Designing a minibinder against a lactoylglutathione lyase family enzyme

The target is a catechol 2,3-dioxygenase-like lactoylglutathione lyase family enzyme from Bacillales.

Target sequence: MSHSLFNGIHYIRIPVVNLSESVSWYSECLQFTLKFNRGDLAVLSLEEGPLFVLVEADENSRGHFFKNGEPEFSVGLTTSNINRLYNYLVDQDVKVEPIQEDEGHQFFHFYDPNGNKLQVHN

Starting binder sequence: SEMEEAQAAIKQLQDKIEEFTAELAELQAKYAQAKAELTGSEESKEKVEKLRRQVNQTIQVLKFLYFLLGQKFKKAAAVAAQ

The two are predicted to dock like this:
């Protein structure tokens, strides 16, 4: 054991209503890499970070939580150019919230087709 | 049947494991060659690092596939015992 109890986060799971549509959206629109699709789940990835697993689930499932009645993201992403990403997502008709700043960093929230709330920051 | 569905799922996972095992071997060869060609240039260092990440990521996909395969073997054994 190399001084810690865990070696890393292997994967995270995000519920989706229609797997094939969500796989297409994440891979084509957000340019995630599709590793494989099992029919009831699909494994995607970015260059770094855990595997991003889409799981076909009931419509009331969410890949985020609620705080004081408002959706709160569970997954945060990073980008090297937040303005370019923001403009790209707007051009792709992705539901986005305005760019905000916090202590020298910029971030915004956006939603996948299932309504899962995600955050991205620089 | 439940048994036929379980066996098909096992076959599908075994095929994916073979696919990514071949991918891993190819990436490992590219990584070894990139390390052998490594210079002090940033481009050379970035190529090695990118391949290292791809090798590691492919290993993680295989670990996940083996986990799924183990679940399907347990299901097939349960169906066979009925």

All structures and binding effects here are computed predictions, and experiments might show something different.

Does L65→I push the binder's predicted affinity up or down? Neither, it seems. In the binder's second helix, isoleucine rests against target F36 as leucine does, although binder F64 loses touch with that ring. Either hydrophobic shape appears acceptable, and the start remains the working design.

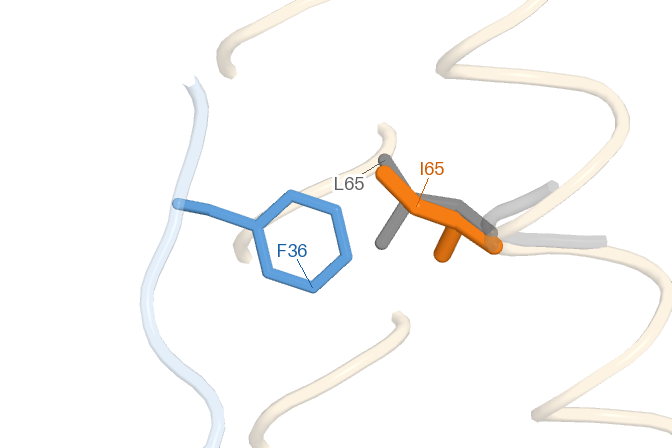
L65→I beside target F36, with the old side chain gray, the new one orange and target residues blue. Dashes in these pictures mark polar contacts in a single prediction; the description keeps to bonds found in a majority of the models.

In what direction, if any, would Q60→Y move modelled binding? It stays put. This second-helix position keeps its backbone hydrogen bond to target H10, but trades the side-chain bond for packing against target L51. Binder Q57 also shifts its contacts, so gains and losses may cancel.

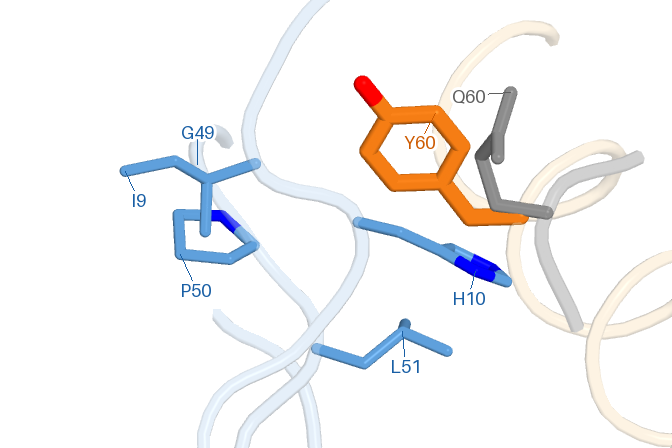
Q60→Y near target H10 and L51.

Which way does predicted binding move with Q57→K? Nowhere much. Glutamine, on the second helix, hydrogen-bonds to target K35 and S45. Lysine gives up those bonds, keeps the one to the backbone of target L46 and reaches that of G49, apparently an even exchange.

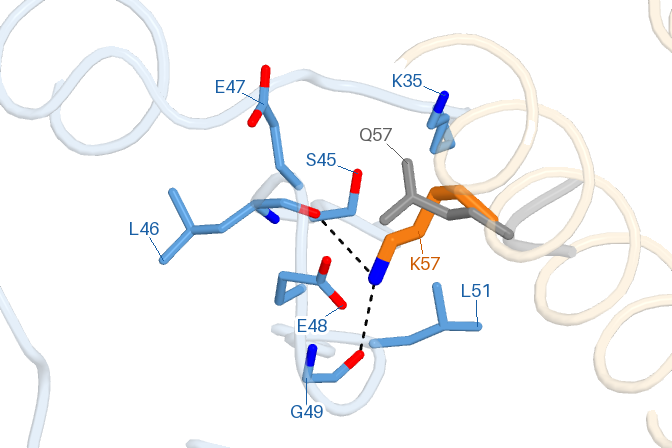
Q57→K among target K35, S45, L46 and G49.

Does Q57→I/K63→R/F67→L raise, lower or preserve predicted binding? It raises it greatly, and this variant becomes the working design. All three replacements lie on the second helix. I57 lies against target S45 without glutamine's hydrogen bonds, R63 settles against target H10, which lysine only grazes, and L67 stays peripheral. Isoleucine may be cheaper to bury than a polar amide, but no single replacement can be credited.

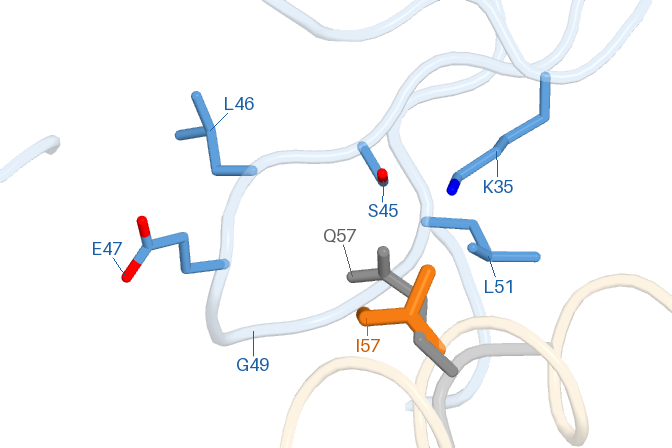
Q57→I near target K35, S45 and L46.

Is Q33→K expected to make the binder stick better? No, binding stays roughly where it was. Neither side chain at this first-helix position holds a lasting contact with the target, which probably explains the indifference.

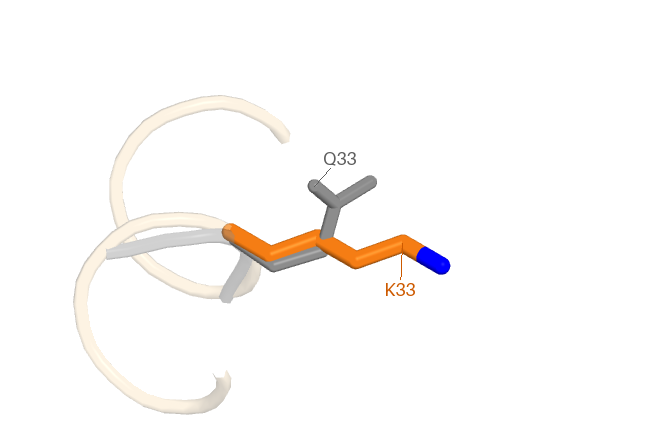
Q33→K, with no target residue close enough to draw.

Would I57→L/V61→E/L65→W push computed affinity up or down? Far down. The original residues cover target S45, K35, F36 and L51, whereas the variant cannot be placed reliably. A charge entering that largely hydrophobic patch is a plausible cause, though the replacements are not separated here.

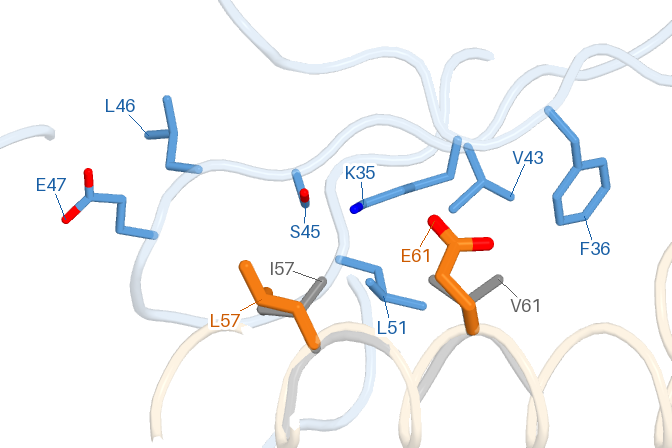
V61→E and I57→L laid onto the earlier design's pose, near target F36, S45 and L51.

In what direction, if any, would R53→H/V61→W/K72→W move predicted binding? Steeply downward. Along the second helix, it removes the arginine that pairs with target E47 and E48, and puts large rings where valine meets target F36 and lysine approaches target R38. No dependable bound structure emerges, so lost salt bridges and crowding are only suspects.

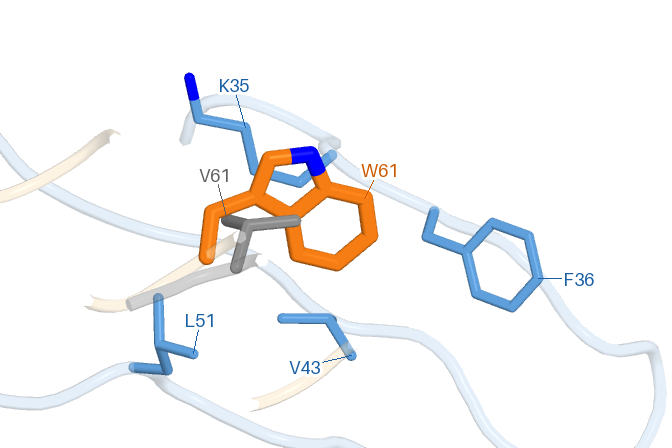
V61→W near target K35, F36, V43 and L51.

Which way does modelled binding move with V61→E alone? Sharply downward. Valine nestles against target K35, F36 and L51. Glutamate keeps K35 and reaches V43 but leaves the other two, and binder F64 also parts from target F36. This hydrophobic strand surface probably cannot repay the cost of stripping water from a carboxylate.

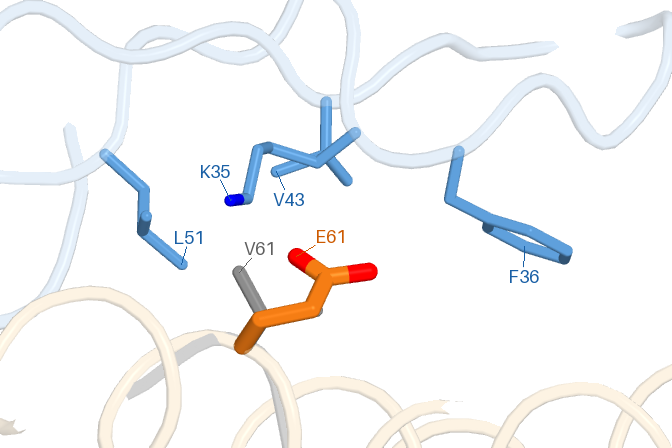
V61→E among target K35, F36, V43 and L51.

Does L65→R raise, lower or preserve expected binding? It lowers it greatly. Arginine still touches target F36, but on the first helix binder K16 loses target F36 and binder F20 loses target K35. A positive charge beside that aromatic ring may unsettle the surrounding packing.

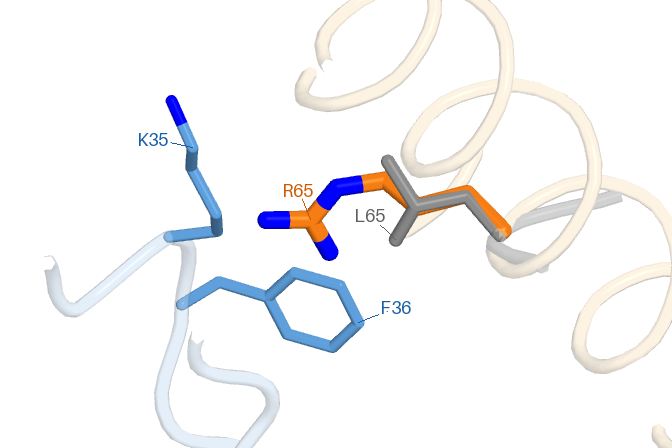
L65→R beside target K35 and F36.

Does I57→D/L65→W/L68→V make the binder stick better? No, predicted binding is much worse, with no trustworthy placement. The replacements bring charge to the contact with target S45, add bulk at target F36 and shorten the second-helix leucine that spans target F36 and R38. Any of these could contribute.

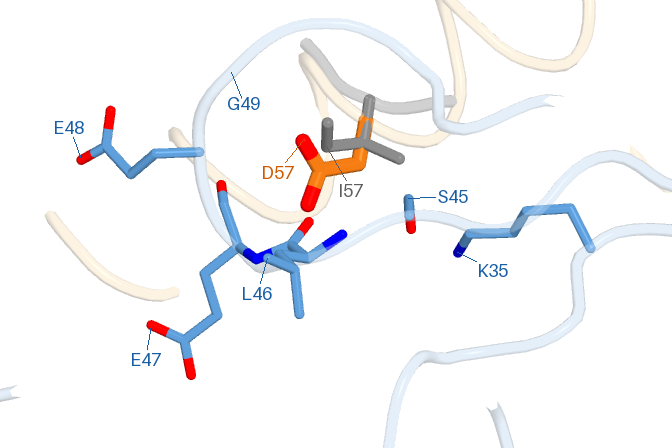
I57→D laid onto the earlier design's pose, near target S45, E47 and E48.

Does F64→W/L65→E/K72→Q push predicted affinity up or down? Far down. F64, on the second helix, ordinarily fits among target Y11, F36, V43 and V53. Enlarging it while charging its neighbor may spoil that hydrophobic fit, but the variant's position is too uncertain to show new contacts.

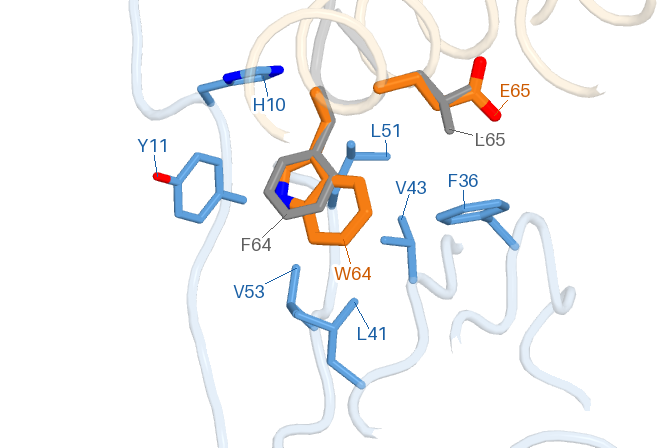
F64→W and L65→E near target Y11, F36, V43 and V53.

In what direction, if any, would I57→R move computed binding? Strongly downward. Arginine keeps the contact with target S45 and adds hydrogen bonds along the target's loop backbone from L46 to G49. Meanwhile, binder V61 loses target L51 and binder R63 loses target H10. The new bonds apparently fail to compensate for disturbed packing.

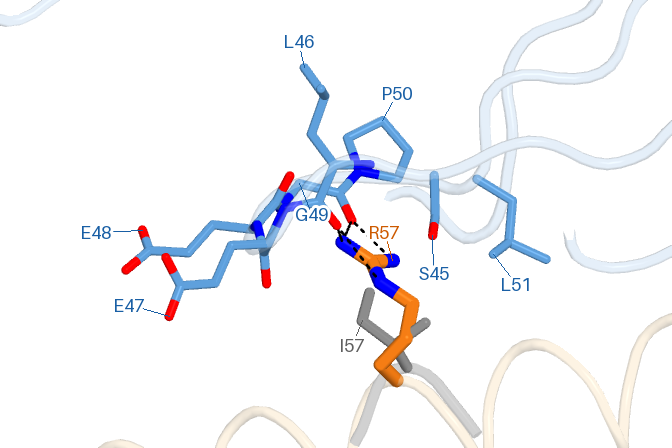
I57→R beside target S45 and the L46 to G49 loop.

Which way does predicted binding move with V61→I? Downward. Isoleucine meets target K35, F36 and L51 just as valine does, so the contacts do not explain the loss. There may simply be too little room for another carbon.

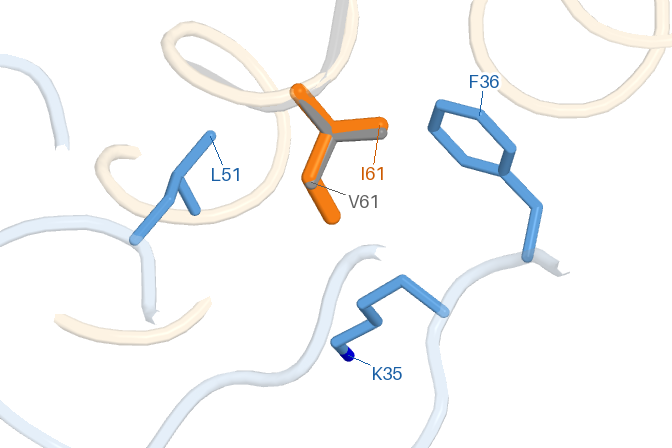
V61→I against target K35, F36 and L51.

Does R63→P raise, lower or preserve modelled binding? It lowers it greatly. Proline still touches target H10, but binder V61 and F64 lose target F36, which now meets binder Q12 and L13. Proline lacks the backbone hydrogen that a helix uses for bonding, so it probably distorts the second helix.

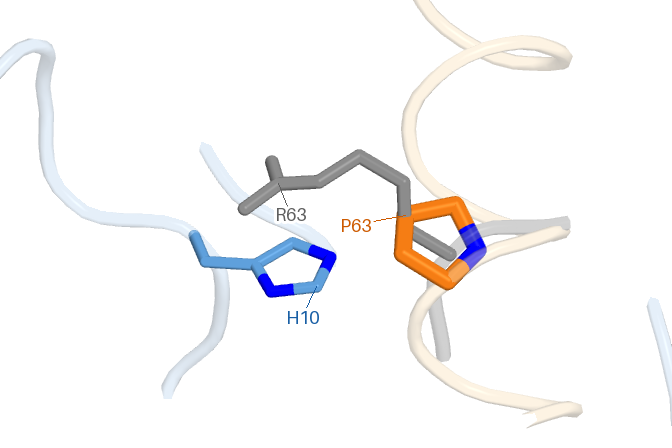
R63→P beside target H10.

Does K16→W make the binder stick better? Yes, predicted binding improves, and this becomes the working design. From the first helix, lysine touches only target F36, while tryptophan extends across F36, N37 and R38. Its broad ring probably covers this strand end better, and it removes a positive charge near the target's arginine.

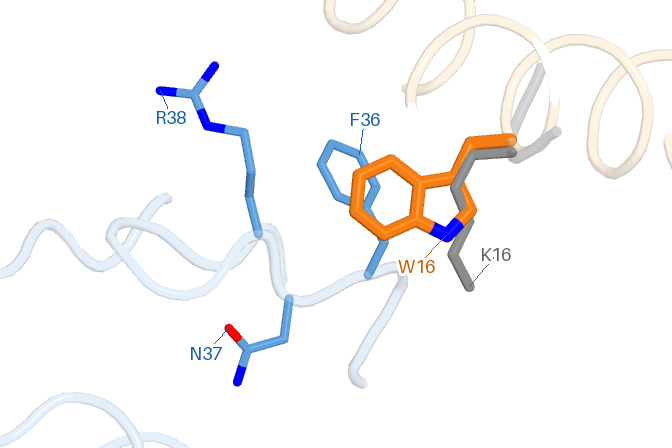
K16→W beside target F36, N37 and R38.

Would I57→N/Q60→L/V61→I push expected affinity up or down? Down. N57 hydrogen-bonds to target S45 in place of isoleucine's packing, L60 gives up the side-chain bond to target H10, and I61 loses target L51. Binder R63 also slips from target H10. V61→I is unfavorable alone, so the other replacements' share is unclear.

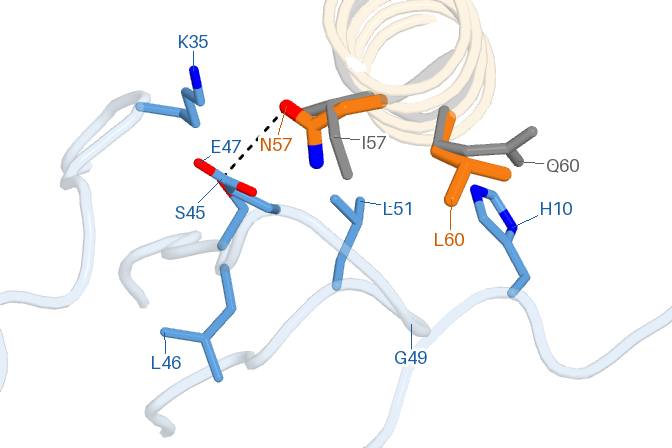
I57→N and Q60→L near target H10, S45 and L51.

In what direction, if any, would K72→E move predicted binding? Upward, and the replacement joins the working design. Lysine only brushes target R38, which has the same charge, whereas glutamate forms a salt bridge with it. That attraction seems to outweigh the loss of binder Q60's side-chain hydrogen bond to target H10.

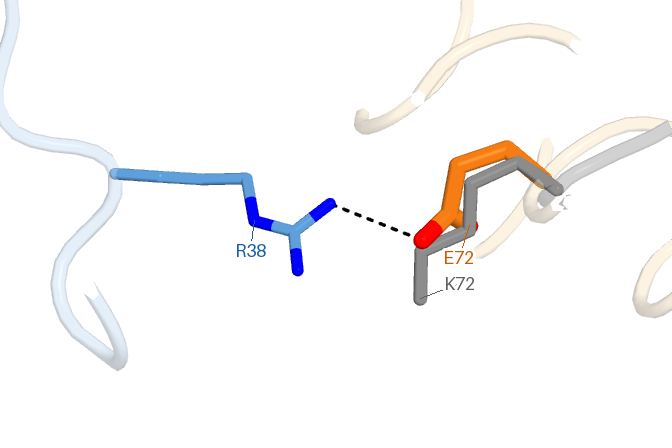
K72→E beside target R38.

Which way does computed binding move with R63→K? It stays about level, and arginine is retained. In this working design either side chain only skims target H10, so exchanging one positive residue for another probably changes little.

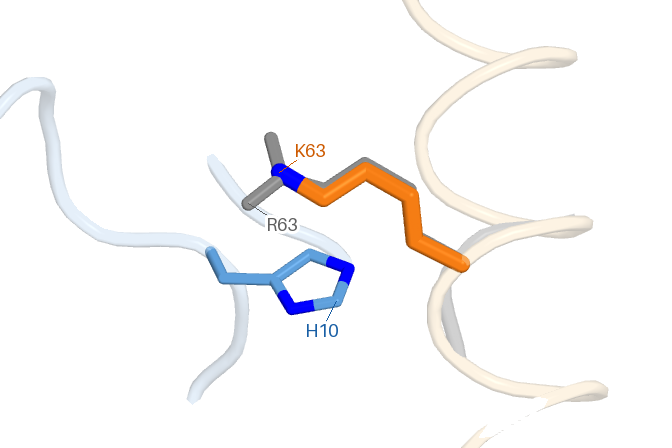
R63→K beside target H10.

The best design overall carries K16→W/Q57→I/K63→R/F67→L/K72→E. It is predicted to bind far better than the start, with a confidently modelled interface.

Final binder sequence: SEMEEAQAAIKQLQDWIEEFTAELAELQAKYAQAKAELTGSEESKEKVEKLRRQVNITIQVLRFLYLLLGQEFKKAAAVAAQ

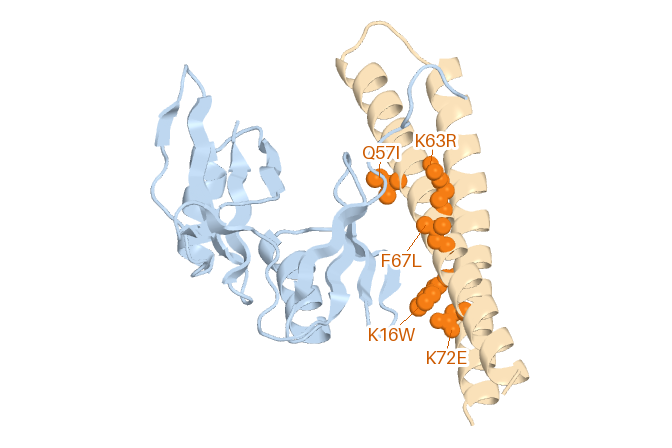
The final complex, with the target pale blue, the binder pale orange and side chains that differ from the start as orange spheres.

What does this target want from a binder? The predictions favor hydrophobic cover for its strands, centered on target F36 and extending to V43, L51 and V53. Binder V61, F64, L65 and L68 supply that core. Small valine is preferred at 61, leucine or isoleucine serves at 65, and tryptophan at 16 widens the cover. Isoleucine at 57 belongs to the best combination, though its gain comes together with R63 and L67.

At the edges, the favored design pairs opposite charges: binder E72 with target R38, and binder R52 and R53 with target E48 and E47. Binder position 60 holds target H10 through its backbone and accepts glutamine or tyrosine. The predictions argue against glutamate or extra bulk at binder position 61, arginine at 57 or 65, and proline within the second helix, and they suggest that added hydrogen bonds are a poor trade when nearby packing is lost.